Student: What is the target, and where does the binder sit?

Tutor: It is a DUF5678 domain-containing protein from the Microgenomates group. The site consists mainly of helices and loops near its C-terminus, where a 66-residue minibinder rests with two helices.

Student: Here is the target sequence: MTKYHKCFQEMLKENKDLFEKFKVVHDNFAQDRTKYKDEFNRVGEEVVTIIKRYENILCGHSENTGYAKFSSTLADKFWVEIRALYPRIDFVGIK

And the starting binder, our first working design: SSDELYQLAEKINKIMEKIHKVLKEVRAEEAKSGSEILSIIIEILEDIAIVLQKIVRKILEPVRSQ

The two are predicted to dock like this:
Amino acid sequence: MTKYHKCFQEMLKENKDLFEKFKVVHDNFAQDRTKYKDEFNRVGEEVVTIIKRYENILCGHSENTGYAKFSSTLADKFWVEIRALYPRIDFVGIK
Amino acid sequence: SSDELYQLAEKINKIMEKIHKVLKEVRAEEAKSGSEILSIIIEILEDIAIVLQKIVRKILEPVRSQ
Repeated sequence: MTKYHKCFQEMLKENKDLFEKFKVVHDNFAQDRTKYKDEFNRVGEEVVTIIKRYENILCGHSENTGYAKFSSTLADKFWVEIRALYPRIDFVGIK
Repeated sequence: SSDELYQLAEKINKIMEKIHKVLKEVRAEEAKSGSEILSIIIEILEDIAIVLQKIVRKILEPVRSQ
């Protein structure tokens, strides 16, 4: 099991209730953007905050500019896992 | 306009959904067979998904900062 997949699984396990709630809201948003946009953004903001926290753990505690370039491939693969569950995750925060 | 950027991002997102669907099927078959060809296909599809997700992020960045 790869480091980014382990990180992804741990994130879902540690935050199970939030990600289960977000799945419902995300899928509703995919069906009717206008109706669910506000709830999607509110819940999605919490989800993105947690995703970024685990991304930082995955790429190490050093968030210096140089380390950001070195760890971008791990972060990219981590986000592929996330986007497989939540294809509209990048739409969080769009008015 | 932001509607055009949103629509473009949504079209790319639908392509990525198809890629993830294929990835799920190819990963299951690779796990059964151990095929090196399927492993290479998985890597290619993952790389394409990464490129597309970066494009979507770039498209949506100016809309989000509004």

How should I read the outcomes?

Tutor: All structures and binding effects here are predicted by computation, and none is measured in a laboratory. Each swap is made in the binder and judged against the working design, the best so far.

Student: What happens with Gln66 to Ser, at the binder's tail?

Tutor: It is predicted to be neutral. Neither residue holds a lasting contact with the target, and Gln66 stays.

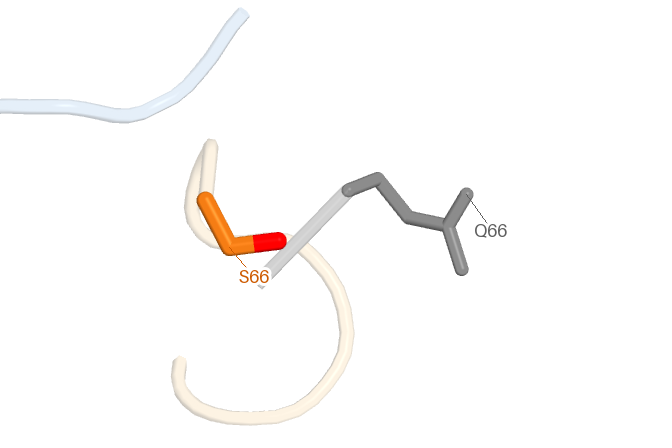
Gln66 to Ser, with the old side chain gray and the new orange; target residues, blue in close-ups, are too distant to appear. Only one of the repeated predictions is pictured each time, with dashes for its possible hydrogen bonds; some don't hold up in repeat predictions, and the text doesn't count them.

Student: And Val63 to Asn, at the end of helix 2?

Tutor: This swap is expected to make no real difference. Valine grazes target Ile94, while asparagine forms a backbone-to-backbone hydrogen bond with target Lys95. The bond brings no net gain, so Val63 remains.

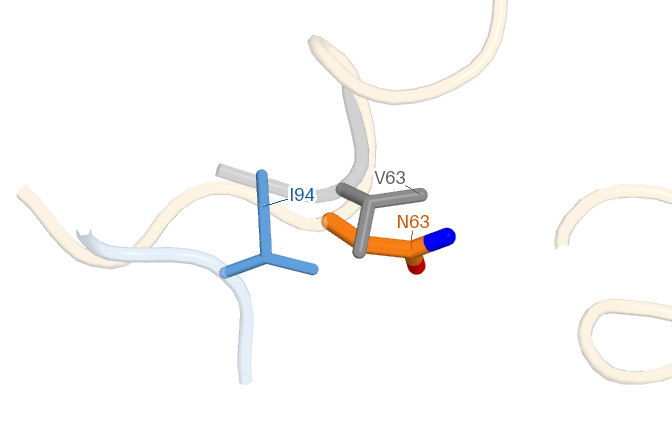
Val63 to Asn, beside target Ile94.

Student: What about Arg64 to Pro, in the following loop?

Tutor: That is predicted to be harmful, so Arg64 stays. Arginine hydrogen-bonds to the backbone of target Asp90 and Val92 and lies against Ile94. Proline cannot donate such bonds, a plausible cause, though the variant's placement is too uncertain to describe its contacts.

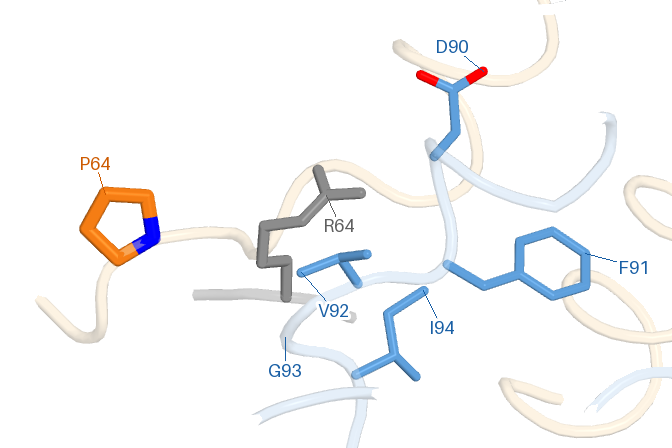
Arg64 to Pro, overlaid on the earlier pose, near target Asp90, Val92 and Ile94.

Student: How does Glu46 to Ile, in helix 2, fare?

Tutor: It is expected to help greatly, and it enters the working design. A salt bridge with target Lys77 gives way to nonpolar contact with the same lysine, and binder Ala49 now meets target Val80. Covering the lysine's hydrocarbon stem may be worth more than pairing with its charge from here.

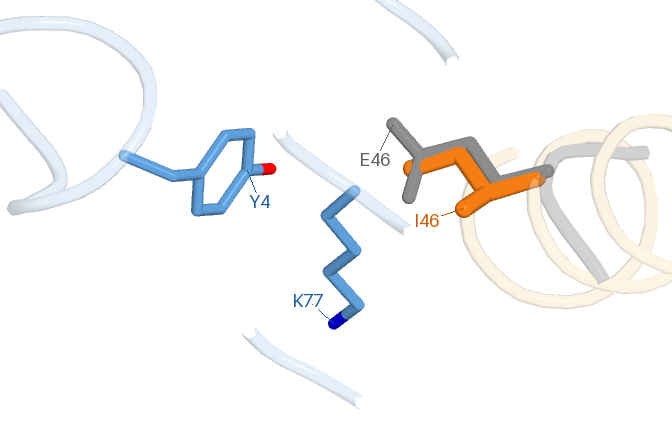
Glu46 to Ile, with target Tyr4 and Lys77.

Student: Further along that helix, what does Arg57 to Glu do?

Tutor: The prediction is neutral, and Arg57 stays. Arginine sits near the like charge of target Arg83. Glutamate forms a salt bridge with that residue but lies near the target's negative Asp90, perhaps trading one repulsion for another.

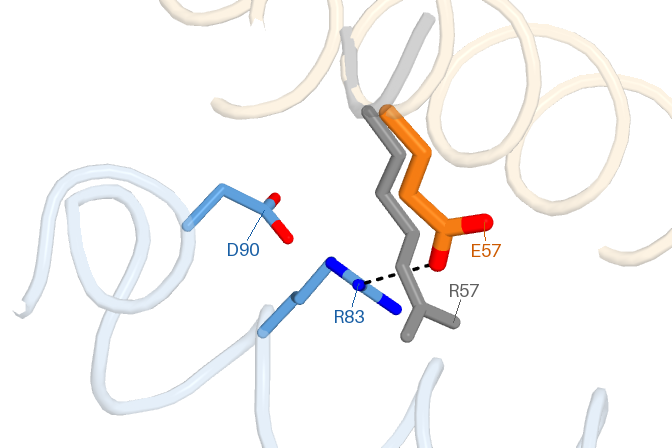
Arg57 to Glu, with target Arg83 and Asp90.

Student: And His20 to Glu, in helix 1?

Tutor: It is predicted to be harmless, without earning a place. Histidine touches target Val80, Arg83 and Ala84, whereas glutamate keeps only Ala84. That suggests the ring's broader contact is dispensable.

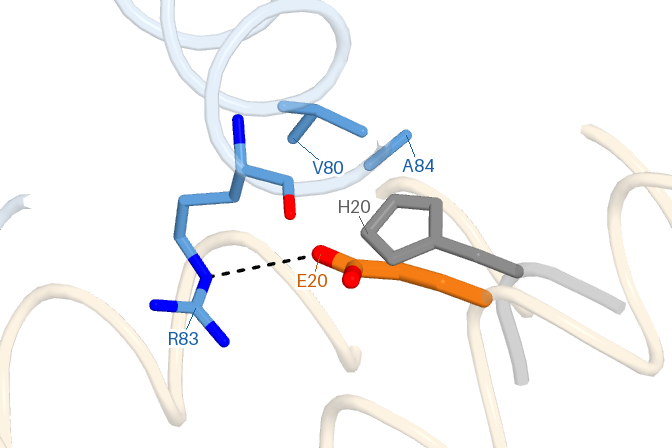
His20 to Glu, facing target Val80, Arg83 and Ala84.

Student: What about Ile50 to Trp, midway along helix 2?

Tutor: This is expected to hurt badly, so Ile50 is retained. Both residues lie against target Asp76 and Val80, but contacts shift elsewhere: the binder gains hydrogen bonds to target Tyr4 and His5, while helix 1 loses contacts with target Pro87 and Ile94. The bulky ring may be pushing the binder out of position.

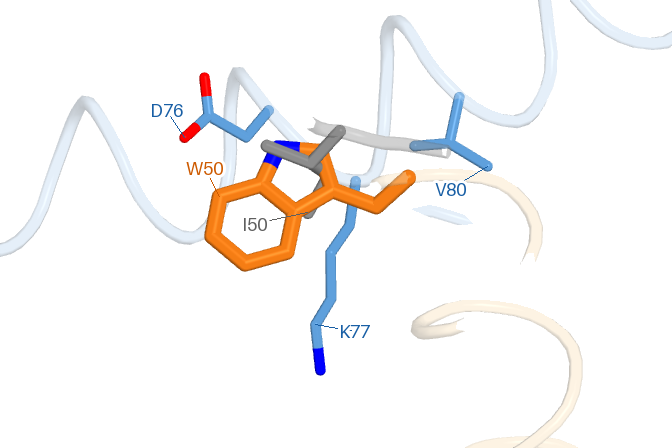
Ile50 to Trp, with target Asp76, Lys77 and Val80.

Student: And Leu60 to Tyr, later in helix 2?

Tutor: It is predicted to be strongly deleterious, and Leu60 stays. Leucine nestles against target Asp90, Phe91 and Ile94. Tyrosine may be too large for that spot, but the variant has no reliably modelled position, so the explanation is tentative.

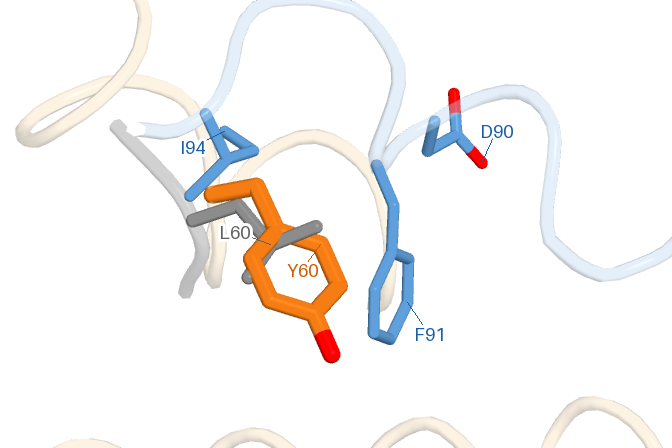
Leu60 to Tyr, with target Asp90, Phe91 and Ile94.

Student: What comes of Asp3 to Glu, at the start of helix 1?

Tutor: The swap is predicted to be beneficial and is carried forward. Aspartate only brushes target Arg33, while glutamate forms a salt bridge with it. The extra methylene probably brings the same negative charge within reach.

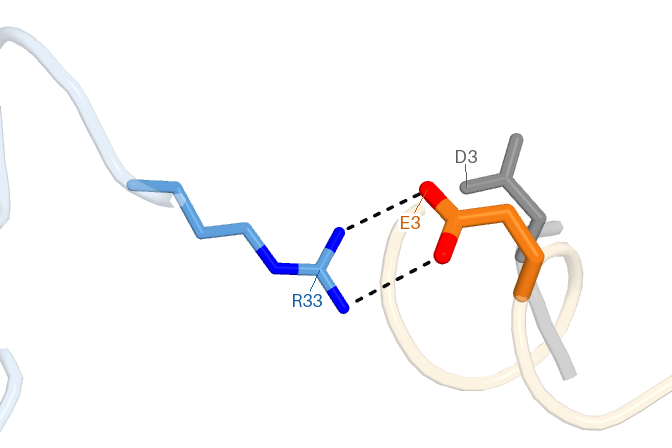
Asp3 to Glu, beside target Arg33.

Student: How about Ala49 to Glu, in helix 2?

Tutor: It is expected to be neutral, leaving Ala49 in place. Either residue touches target Val80, and the added carboxylate finds no salt bridge.

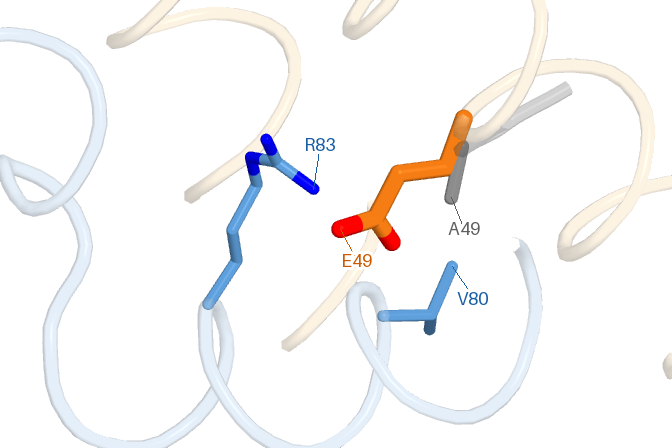
Ala49 to Glu, near target Val80 and Arg83.

Student: Next door, what does Ile50 to Leu do?

Tutor: It is predicted to be very harmful, and is dropped. Leucine meets target Asp76 and Val80 just as isoleucine does, so the contacts don't explain the loss. Since the two are isomers, the fit may depend on where the side chain branches.

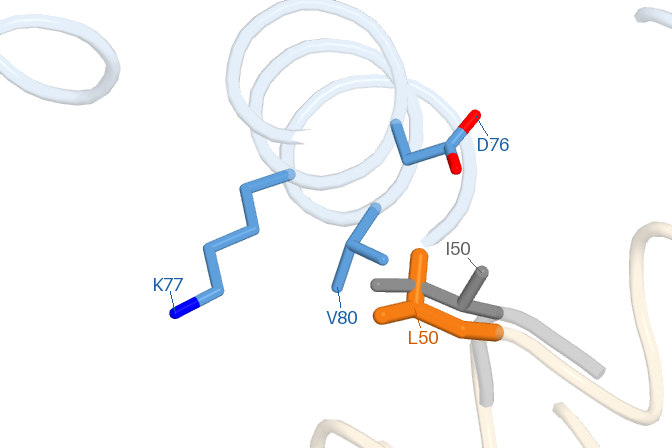
Ile50 to Leu, with target Asp76, Lys77 and Val80.

Student: And Arg57 to Ile?

Tutor: No real change is expected, so arginine remains. Isoleucine removes the positive charge near target Arg83 but only skims that residue and Asp90, while binder Gln53 rearranges its hydrogen bonds. Positive, negative and nonpolar residues thus fare alike here.

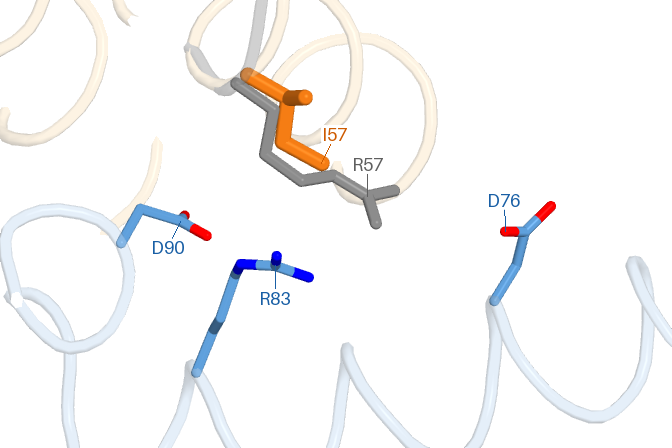
Arg57 to Ile, near target Asp76, Arg83 and Asp90.

Student: What about Asn13 to Thr, in helix 1?

Tutor: This is predicted to be helpful, and the working design takes it. Asparagine hydrogen-bonds to the backbone of target Pro87 and touches Phe91. Threonine instead sits against target Pro87 and Arg88. Its compact, branched shape may suit this loop well enough to outweigh the lost bond.

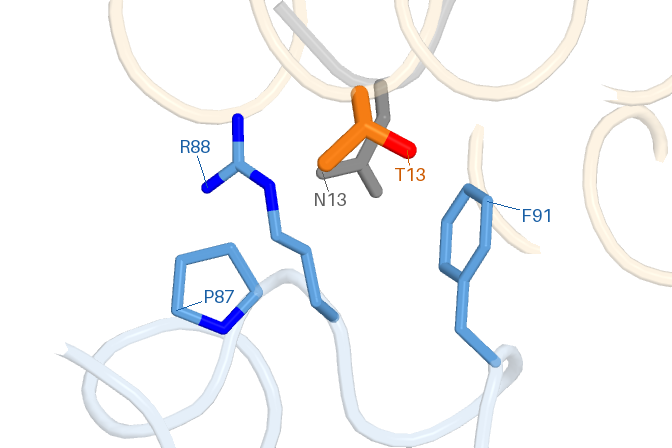
Asn13 to Thr, with target Pro87, Arg88 and Phe91.

Student: And Pro62 to Lys, near the end of helix 2?

Tutor: The expected effect is neutral. Lysine generally suits a helix better than proline, but neither engages the target steadily, and Pro62 stays.

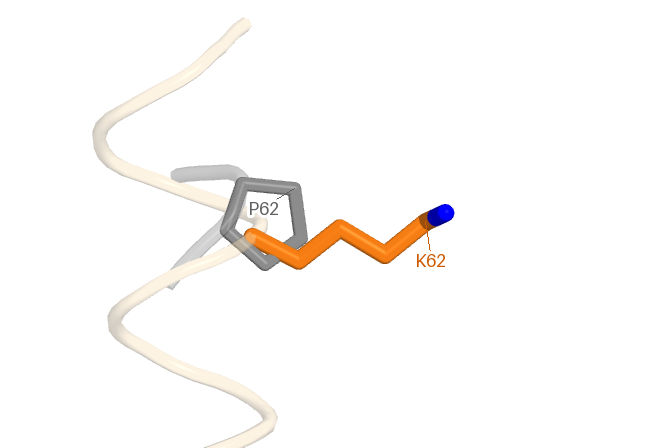
Pro62 to Lys, with no target residue close enough to draw.

Student: What does Thr13 to Asp do?

Tutor: It is expected to hurt, so Thr13 is kept. Aspartate gains a salt bridge with target Arg88 and touches Phe91, but gives up threonine's fit against Pro87. Binder Glu10 and Glu17 already pair with that arginine, so another acid may not repay the cost of shedding its water.

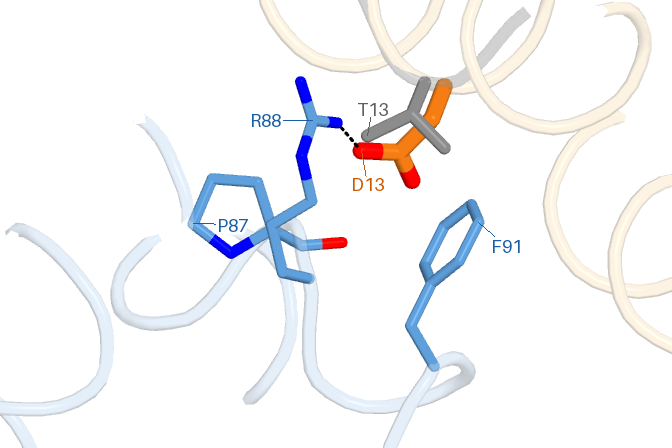
Thr13 to Asp, with target Pro87, Arg88 and Phe91.

Student: How does Leu60 to Lys fare?

Tutor: The prediction is strongly deleterious, and leucine stays. Lysine still reaches target Asp90, Phe91 and Ile94. The likely problem is a charge placed against the greasy phenylalanine and isoleucine.

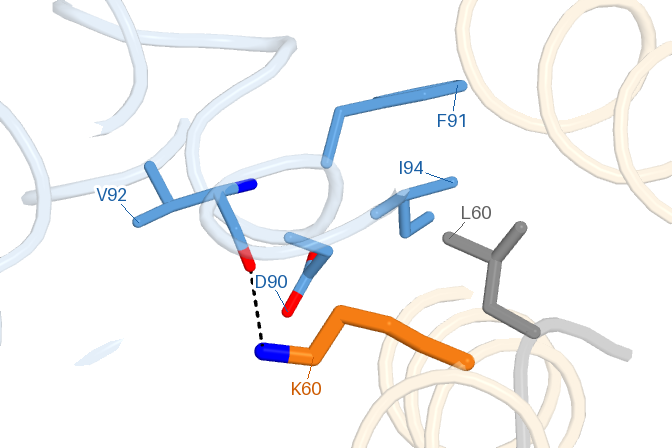
Leu60 to Lys, with target Asp90, Phe91, Val92 and Ile94.

Student: And the opposite charge, Leu60 to Asp?

Tutor: That too is predicted to be very harmful and is set aside. The shorter side chain keeps target Asp90 and Phe91 but loses Ile94. It also puts an acid beside an acid, which probably adds to the cost.

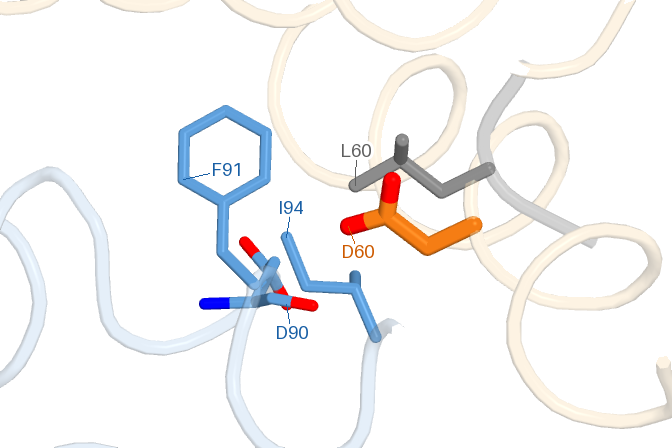
Leu60 to Asp, with target Asp90, Phe91 and Ile94.

Student: What about His20 to Gln?

Tutor: It is predicted to be neutral, so His20 remains. Glutamine keeps the contact with target Ala84 and trades the ring's contacts with Val80 and Arg83 for a hydrogen bond to Val80's backbone, apparently an even exchange.

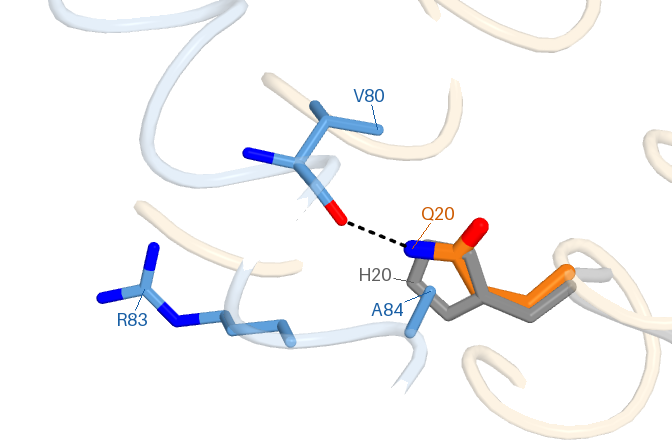
His20 to Gln, facing target Val80, Arg83 and Ala84.

Student: Which design comes out best overall?

Tutor: The one carrying Glu46 to Ile, Asp3 to Glu and Asn13 to Thr. It is predicted to bind far better than the start, with a confidently modelled interface. Its sequence is: SSEELYQLAEKITKIMEKIHKVLKEVRAEEAKSGSEILSIIIEILIDIAIVLQKIVRKILEPVRSQ

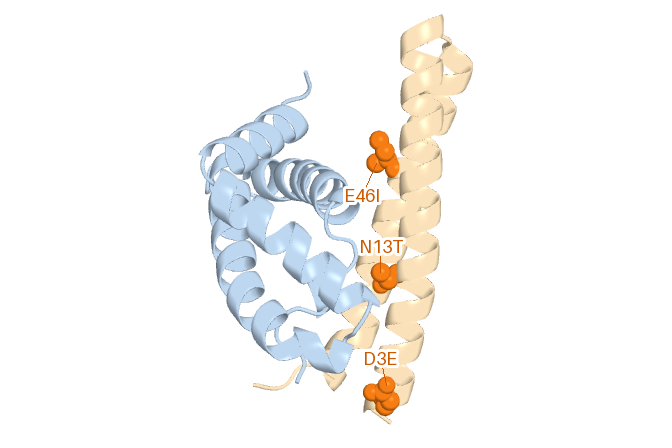
The final complex, with the target pale blue, the binder pale orange and the side chains that differ from the start as orange spheres.

Student: So what does this target want from a binder?

Tutor: Above all, the predictions favor well-fitted aliphatic side chains along helix 2: Ile46 against target Lys77, Ile50 against target Asp76 and Val80, and Leu60 against target Asp90, Phe91 and Ile94. On helix 1, they favor a compact threonine at 13 and an acid at 3 long enough to reach target Arg33. In the tail, they favor Arg64, which donates hydrogen bonds to the target's backbone.

Binder Tyr6 against target Phe91 and Ile94, and the salt bridges from binder Glu10 and Glu17 to target Arg88, also belong to the modelled interface, though no swap tests them. Binder positions 20, 49, 57, 62, 63 and 66 tolerate the swaps tried.

The predictions argue against extra bulk or altered branching at binder position 50, tyrosine or either charge at 60, aspartate at 13 and proline at 64. A new salt bridge is no guarantee of better predicted binding, since its worth seems to depend on its neighbors and on the contact it replaces.